Biochemist: The target is a BolA family transcriptional regulator from Buchnera aphidicola.

Target sequence: MIIKKIKDILTSVLNVQIIKVFNQSKKHKLSSNYSHIKIVVVSDDFVNYNLLKRHKKIYHLLSECITQYKIHGIALHTYTIYEWKSKINKNLFSPKCIK

Starting nanobody, numbered sequentially along the chain: QVQLQESGGGLVAAGGSLRLSCAASGNDFYINNMGWYRQAPGKERELVASILRGGRANYADSVKGRFTISRDNAKNTVYLAMASLKPEDTAVYYCAARAFRRSYDDDVVSVSYNYWGQGTQVTVSS

A model of the two together, with the target as the first chain:
């Protein structure tokens, strides 16, 4: 629910190639008001944005979600497509491209 | 797999209007971005207009004020209303979509793919 909502919010406003959302609150099963979230977004909407601008944009987009679900912490990782490809080459991680 | 089906192209006199439609079909997809590209003879394919699910639209400078993009998210359909057409708008117009496989609540990773229609010819006579 929270993961899908975050994905829906971000993909409504950003042109997104890849999105990953981790709910890192697994130790607290009944945590409707407590969450640690890790987000990875790959989008060329970031091409002319430094890291601060990218993160401010995402926090703005998620502001209602953060308040509603009492999200305690968010770790953001933002990339352009070029940056993501450079990272994948170094880490041997390949996106799936099957029809 | 997402399939894109275009309609509405044809021959029109300069100053005239056309409306293009493109419907996306298939199973288990979520469309992030839809839009139109065009390719004139001897030129590279270029963006005409695109629209995100939330309604943010982008236009090429050459069509601003004359073309309007819109989408119906329930029907996964995008429209391009073209007015005040000029001979230089003559091109094959391609529908394009960026889509994710629809995810479940526990889906951690979503990867989008680009899909293209077969193209529809728009010819503007002087």
């Amino acid at each position: 629910m929270i993961i899908k909502k975050i994905k829906d919010i971000l993909t409504s406003v950003l042109n997104v190639q890849i999105i990953k959302v981790f709910n890192q609150s697994k130790k607290h099963k009944l945590s409707s008001n407590y969450s640690h979230i890790k987000i990875v977004v790959v989008s060329d909407d970031f091409v002319n944005y430094n890291l601060l601008k990218r993160h401010k944009k995402i926090y703005h987009l998620l502001s209602e979600c953060i308040t509603q679900y009492k999200i305690h912490g968010i770790a953001l990782h933002t990339y352009t497509i070029y940056e993501w490809k450079s990272k994948i080459n170094k880490n041997l991680f390949s996106p799936k491209c099957i029809k | 797999q997402v399939q894109l089906q275009e309609s509405g192209g044809g021959l029109v006199a300069a100053g005239g209007s056309l409306r293009l439609s493109c419907a996306a079909s298939g199973n288990d997809f979520y469309i992030n971005n839809m839009g139109w590209y065009r390719q004139a003879p001897g030129k590279e394919r270029e963006l005409v207009a695109s629209i995100l699910r939330g309604g943010r639209a982008n236009y090429a400078d050459s069509v601003k004020g004359r073309f309007t993009i819109s989408r119906d998210n329930a029907k996964n359909t995008v429209y391009l209303a073209m007015a005040s057409l000029k001979p230089e708008d003559t091109a094959v117009y391609y529908c394009a979509a960026r889509a994710f496989r629809r995810s479940y609540d526990d889906d951690v990773v979503s990867v989008s793919y680009n899909y293209w229609g077969q193209g529809t010819q728009v010819t503007v006579s002087s």

All structures and binding outcomes here are computed predictions, with nothing measured in an assay.

What happens with the nanobody substitutions asparagine 33 to histidine, serine 110 to tyrosine and tyrosine 113 to phenylalanine?

Structural biologist: Asn33 in CDR1 rests against target Asn15. In CDR3, Ser110 hydrogen-bonds to target Lys7 and pairs backbones with target Ile19, while Tyr113 has no lasting contact. The modelled interaction gets weaker. His33 hydrogen-bonds to Asn15, but the pose shifts and Tyr110 only grazes target Gln17, so its ring may be too bulky.

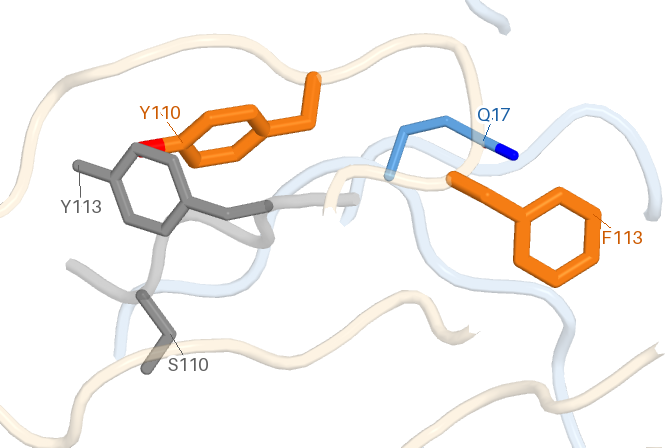
Serine 110 to tyrosine and tyrosine 113 to phenylalanine near target Gln17, with old side chains gray, new ones orange and target residues blue. Throughout, dashed lines are the polar contacts of just the one model drawn; the discussion ignores those that don't recur across predictions.

Biochemist: And asparagine 32 to aspartate, arginine 56 to serine, aspartate 107 to glutamate and tyrosine 113 to phenylalanine?

Structural biologist: Asn32 hydrogen-bonds to the target backbone at Thr11, Leu14 and Val16. Arg56 in CDR2 bonds to target Val13's backbone and forms a salt bridge with target Asp45. The other two make no regular contact. Computed binding goes down sharply, and the nanobody cannot be placed reliably. Removing the salt bridge and facing backbone carbonyls with a carboxylate could both contribute.

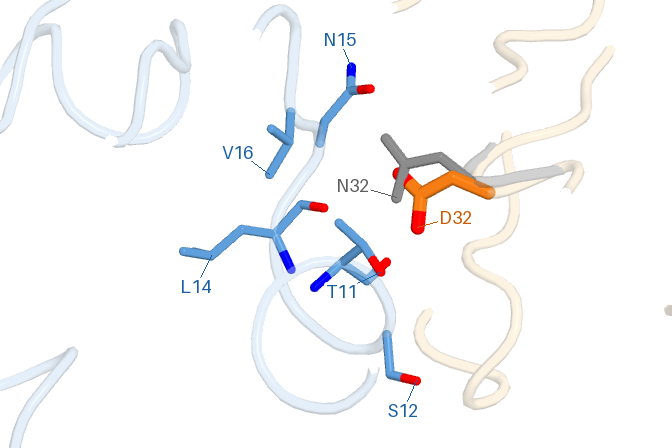
Asparagine 32 to aspartate, with target Thr11, Leu14 and Val16.

Biochemist: What about tyrosine 30 to arginine, asparagine 32 to tyrosine, tyrosine 104 to phenylalanine and serine 110 to tyrosine?

Structural biologist: Tyr30 hydrogen-bonds to target Thr11, Asn32 and Ser110 both hold the target backbone, and Tyr104 has no steady partner. The set is predicted to be strongly deleterious. No dependable pose emerges, perhaps because large rings crowd positions 32 and 110.

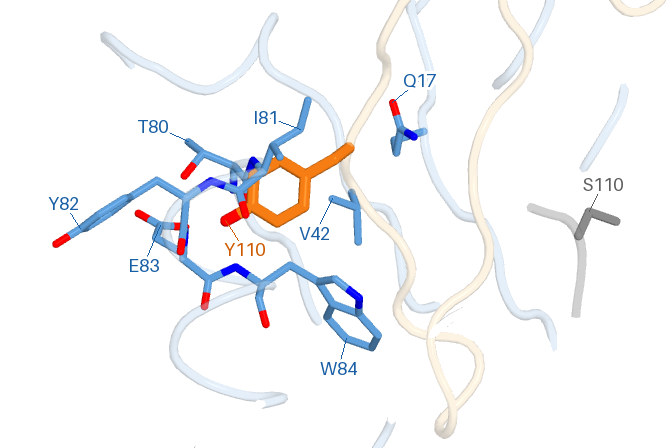
Serine 110 to tyrosine, with target Gln17 and Thr80 through Trp84.

Biochemist: Tyrosine 30 to histidine, arginine 53 to tyrosine and serine 110 to lysine?

Structural biologist: On the target, Tyr30 bonds to Thr11, Arg53 lies against Ser12, and Ser110 bonds to Lys7. Computed binding goes down. His30 and Tyr53 preserve those contacts, but Lys110 puts a positive charge beside Lys7, making repulsion a plausible cause.

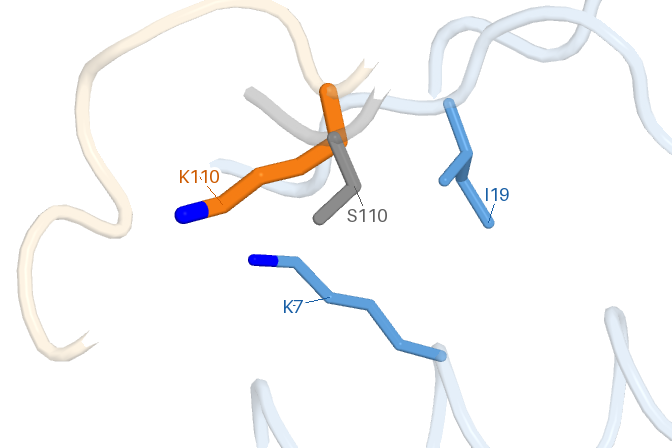
Serine 110 to lysine, with target Lys7 and Ile19.

Biochemist: How does the incumbent take arginine 53 to phenylalanine, serine 110 to aspartate and serine 112 to aspartate?

Structural biologist: Arg53 touches target Ser12, while the serines pair backbones with a target strand, Ser110 at Ile19 and Ser112 at Gln17. The modelled interaction gets much weaker, and the placement becomes uncertain. Carboxylates may be costly to bury along that strand, even near target Lys7.

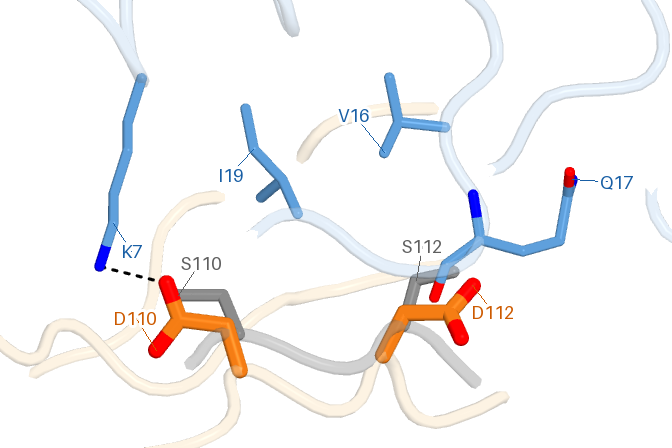
Serine 110 to aspartate and serine 112 to aspartate, with target Lys7, Gln17 and Ile19.

Biochemist: What does tyrosine 30 to arginine do alone?

Structural biologist: Tyr30 supplies a hydrogen bond to Thr11 on the target helix. The substitution is predicted to be neutral, so the starting design remains the incumbent. Arg30 keeps that bond and adds a salt bridge to target Asp8, though an exposed ion pair may gain little over contact with water.

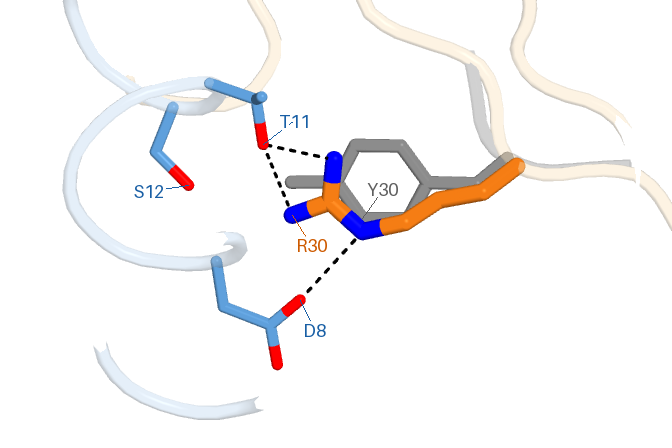
Tyrosine 30 to arginine, with target Asp8, Thr11 and Ser12.

Biochemist: And asparagine 33 to lysine?

Structural biologist: Asn33 sits against Asn15 in a target loop. Computed binding holds about level. Lys33 rests on the same residue, and although binder Asn32 and Arg56 lose some bonding to the target backbone, the site seems to tolerate a longer side chain.

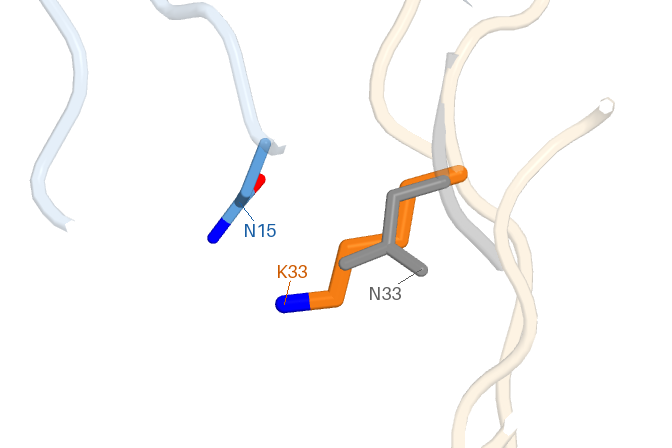
Asparagine 33 to lysine, with target Asn15.

Biochemist: What comes of asparagine 32 to threonine, leucine 52 to glutamine and aspartate 105 to isoleucine?

Structural biologist: Asn32 bonds to the target backbone, Leu52 covers target Val13, Leu14 and Asn15, and Asp105 has no consistent contact. The prediction is strongly deleterious, with no trustworthy arrangement of the chains. Glutamine may be too polar to replace the leucine, or branched threonine may fit poorly.

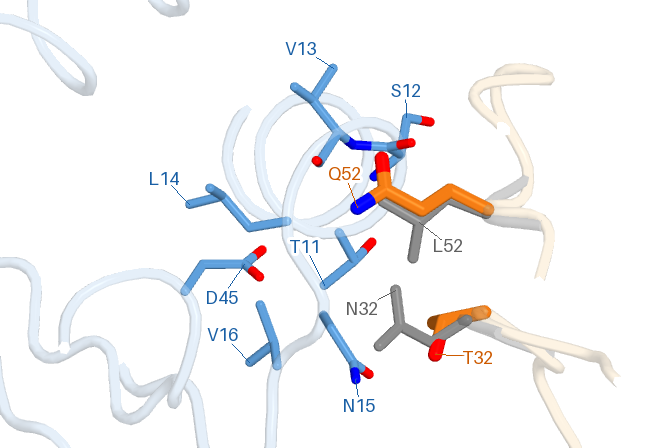
Leucine 52 to glutamine and asparagine 32 to threonine, with target Thr11 through Val16 and Asp45.

Biochemist: Arginine 53 to asparagine, serine 110 to phenylalanine and serine 112 to asparagine?

Structural biologist: Arg53 leans on target Ser12, and both serines line the target strand, with Ser112 also bonding to the backbone of target Val16 and Gln17. Computed binding goes down steeply, leaving the pose in doubt. The larger side chains at 110 and 112 could hold the backbones apart.

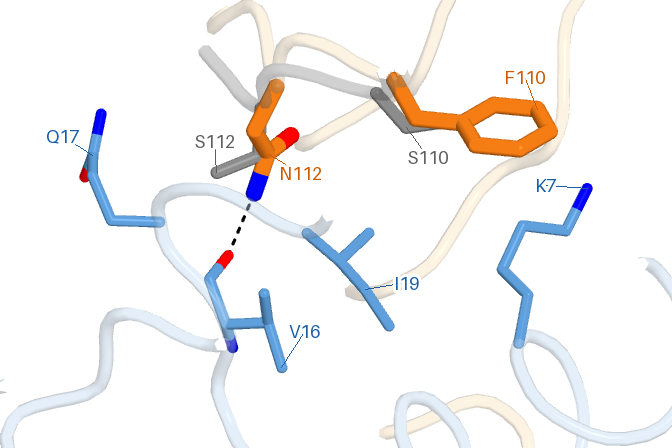
Serine 110 to phenylalanine and serine 112 to asparagine, with target Lys7, Gln17 and Ile19.

Biochemist: What about tyrosine 30 to proline, valine 109 to isoleucine and serine 110 to threonine?

Structural biologist: Their target partners are Thr11 for Tyr30, Lys20 for Val109, and Lys7 and Ile19 for Ser110. The modelled interaction is essentially unchanged. Ile109 and Thr110 retain the contacts, as suits such similar side chains. Pro30 lets go of Thr11, but binder Arg53 now bonds to it, possibly compensating.

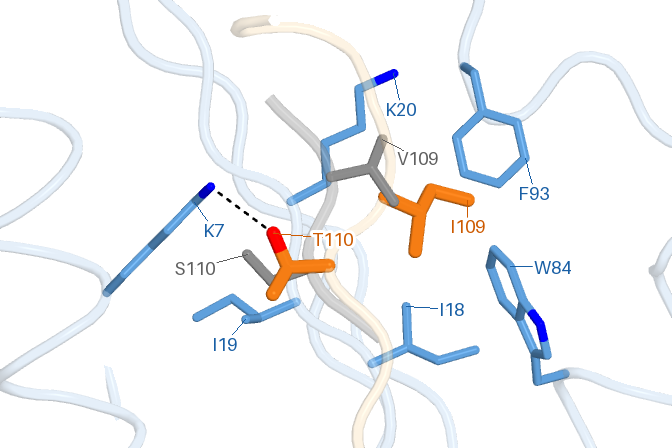
Serine 110 to threonine and valine 109 to isoleucine, with target Lys7, Ile19 and Lys20.

Biochemist: And arginine 98 to lysine, tyrosine 104 to aspartate, serine 110 to asparagine and serine 112 to alanine?

Structural biologist: Arg98 in CDR3 hydrogen-bonds to target Asn15, Tyr104 has no steady partner, and the serines hold the target strand. The modelled interaction gets stronger, and this variant becomes the incumbent. Lys98 keeps Asn15 and reaches target Val16's backbone, while Asp104 meets the oppositely charged target Lys4. Asn110 both bonds to and lies against target Lys7, and it and Ala112 preserve the backbone pairing. Binder Arg53 replaces Tyr30 in bonding to target Thr11. Better charge matching and fit may help, but no substitution can be credited alone.

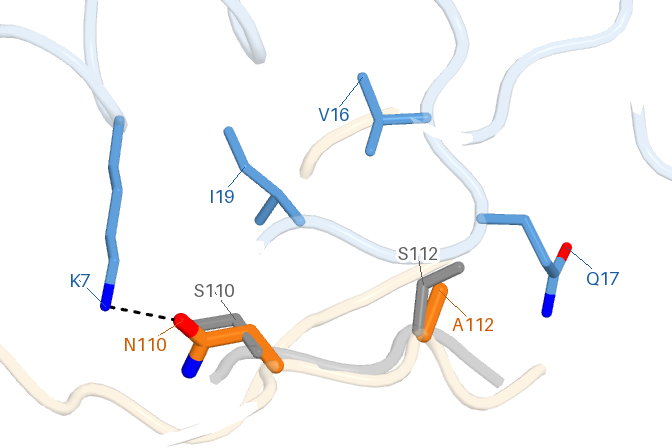
Serine 110 to asparagine and serine 112 to alanine, with target Lys7, Gln17 and Ile19.

Biochemist: From that incumbent, what about tyrosine 30 to phenylalanine, arginine 53 to tyrosine, alanine 112 to serine and asparagine 114 to threonine?

Structural biologist: Tyr30 and Asn114 lack stable contacts. Arg53 engages target Asp8, Thr11 and Ser12, and Ala112 pairs with target Gln17. The combination is predicted to be neutral. Tyr53 keeps only Ser12, while Phe30 settles on Thr11 and Ser112 adds bonds to the target backbone, so gains and losses may cancel.

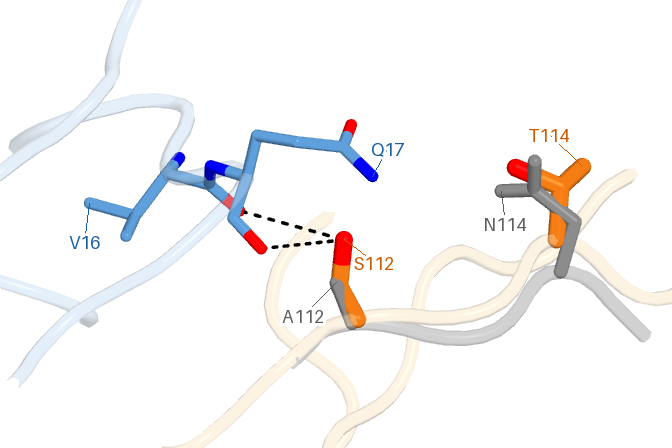
Alanine 112 to serine and asparagine 114 to threonine, with target Val16 and Gln17.

Biochemist: Glycine 54 to asparagine, arginine 102 to methionine, aspartate 106 to histidine and valine 111 to leucine?

Structural biologist: Gly54 shares a backbone hydrogen bond with target Ser12, and Arg102 lies near the like-charged target Lys4. Asp106 brushes target Ile3, Val21 and Asn23, and Val111 rests on target Ile18. Computed binding goes down a long way. Asn54 and Leu111 keep the old partners, Met102 touches Lys4, and His106 lies against target Ile3, Phe22 and Asn23. Binder Asp104 loses Lys4 and Ala112 loses a bond to target Gln17, but the contacts hardly explain so large a drop.

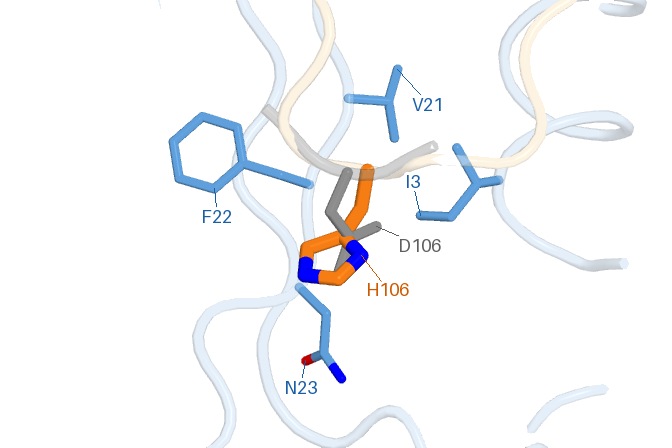
Aspartate 106 to histidine, with target Ile3, Val21, Phe22 and Asn23.

Biochemist: What does tyrosine 30 to arginine do in this background?

Structural biologist: Here Tyr30 has no persistent hold on the target. The substitution is predicted to be beneficial and is carried forward. Arg30 forms a salt bridge with target Asp8 and hydrogen-bonds to target Thr11 and Ser12, while binder Asn32 shifts its bonding from target Leu14 and Val16 toward Thr11. The same substitution was neutral earlier, perhaps because it then displaced a tyrosine that was already bonding.

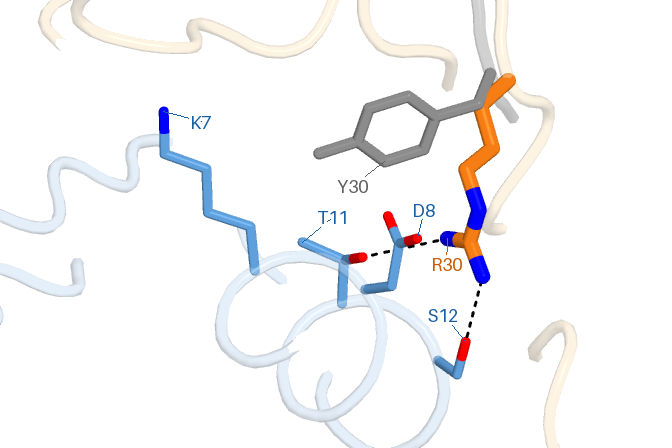
Tyrosine 30 to arginine, with target Lys7, Asp8, Thr11 and Ser12.

Biochemist: And asparagine 33 to lysine, phenylalanine 100 to alanine and alanine 112 to asparagine?

Structural biologist: Asn33 now hydrogen-bonds to target Asn15, Phe100 covers target Thr11 and Val16, and Ala112 pairs with target Gln17. The modelled interaction gets far weaker. Lys33 only skims Asn15, Ala100 and Asn112 fall out of contact, and binder Arg30 loses much of its grip. Lysine 33 was tolerated before, so I suspect the missing ring or crowding at 112.

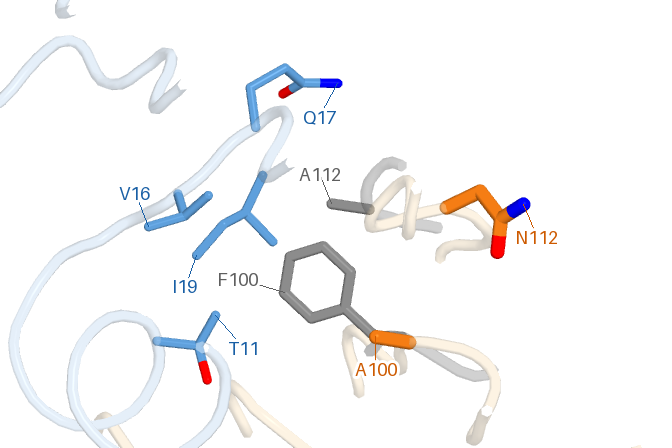
Phenylalanine 100 to alanine and alanine 112 to asparagine, with target Thr11, Val16 and Gln17.

Biochemist: What about leucine 52 to arginine alone?

Structural biologist: Leu52 nestles against target Val13, Leu14 and Asn15. Computed binding goes down. Arg52 bonds to Val13's backbone and forms a salt bridge with target Asp45, but binder Arg56 loses its own bridge there. Hydrophobic packing is apparently traded for an ion pair the nanobody already had.

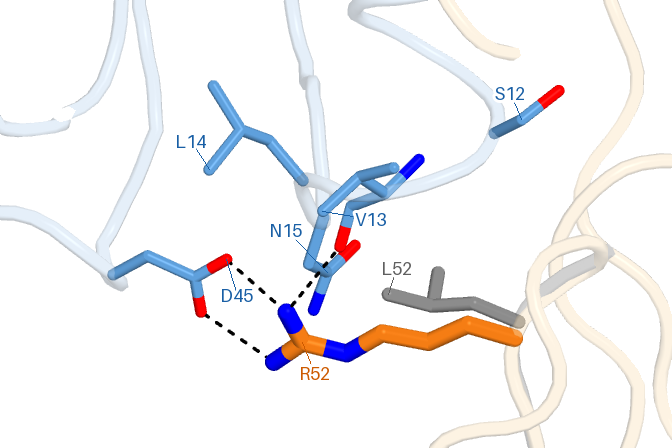
Leucine 52 to arginine, with target Val13, Leu14, Asn15 and Asp45.

Biochemist: Asparagine 32 to serine, asparagine 33 to glutamate and tyrosine 113 to threonine?

Structural biologist: Asn32 bonds to and rests on target Thr11, Asn33 bonds to target Asn15, and Tyr113 has no regular partner. Computed binding goes up, giving a new incumbent. Ser32 simply lies against Thr11, Glu33 keeps the Asn15 bond, and Thr113 stays uninvolved. Binder Arg30 gains a bond to target Asp8's backbone, so the smaller serine may let CDR1 seat better.

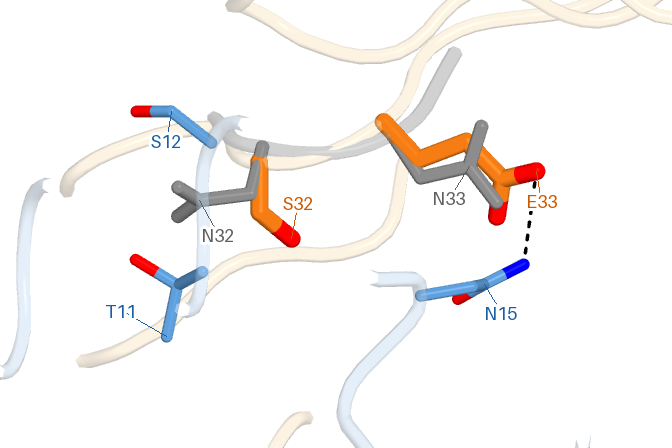
Asparagine 32 to serine and asparagine 33 to glutamate, with target Thr11, Ser12 and Asn15.

Biochemist: What happens with the reversal, serine 32 to asparagine?

Structural biologist: Ser32 just touches target Thr11. The change is predicted to be deleterious, so serine stays. Asn32 regains bonds to the target backbone at Thr11, Leu14 and Val16, but binder Arg30 loses its bonds to target Ser12 and Asp8's backbone, and Asn110 no longer lies against target Lys7. Serine itself therefore helps in this background, probably by leaving room for those contacts.

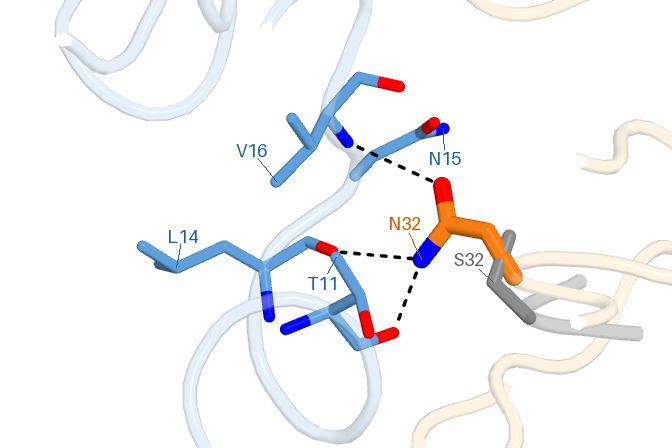
Serine 32 to asparagine, with target Thr11, Leu14, Asn15 and Val16.

Biochemist: Which design comes out best overall?

Structural biologist: The incumbent carrying Arg30, Ser32, Glu33, Lys98, Asp104, Asn110, Ala112 and Thr113. Its predicted binding is far stronger than the starting design's, and its interface is modelled with confidence.

Final sequence: QVQLQESGGGLVAAGGSLRLSCAASGNDFRISEMGWYRQAPGKERELVASILRGGRANYADSVKGRFTISRDNAKNTVYLAMASLKPEDTAVYYCAAKAFRRSDDDDVVNVATNYWGQGTQVTVSS

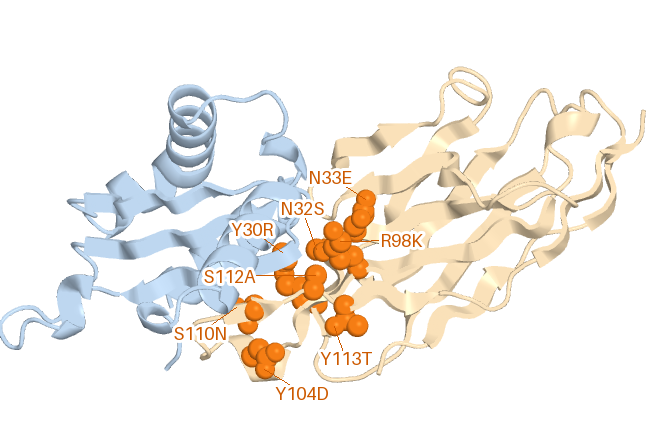
The final complex, with the target pale blue, the nanobody pale orange and side chains differing from the start as orange spheres.

Biochemist: So what does this target want from a binder?

Structural biologist: The predictions favor a grip spanning its helix, loop and strand. At the helix, they favor binder Arg30 reaching target Asp8, Thr11 and Ser12, with a small serine at 32. Around the loop, they favor hydrophobic cover from binder Leu52 and Phe100, hydrogen bonds from positions 33 and 98 to target Asn15, and Arg56 paired with target Asp45. Along the strand, CDR3 pairs backbones with target Gln17 and Ile19, flanked by aliphatic residues at 109 and 111. Position 110 suits a compact, uncharged polar side chain that bonds to target Lys7, and 112 suits alanine or serine.

The predictions disfavor arginine at 52 and, on evidence from combined substitutions only, rings or charges at 110, larger residues at 112 and loss of the ring at 100. They also warn against adding a hydrogen bond or salt bridge that costs a neighboring residue its own.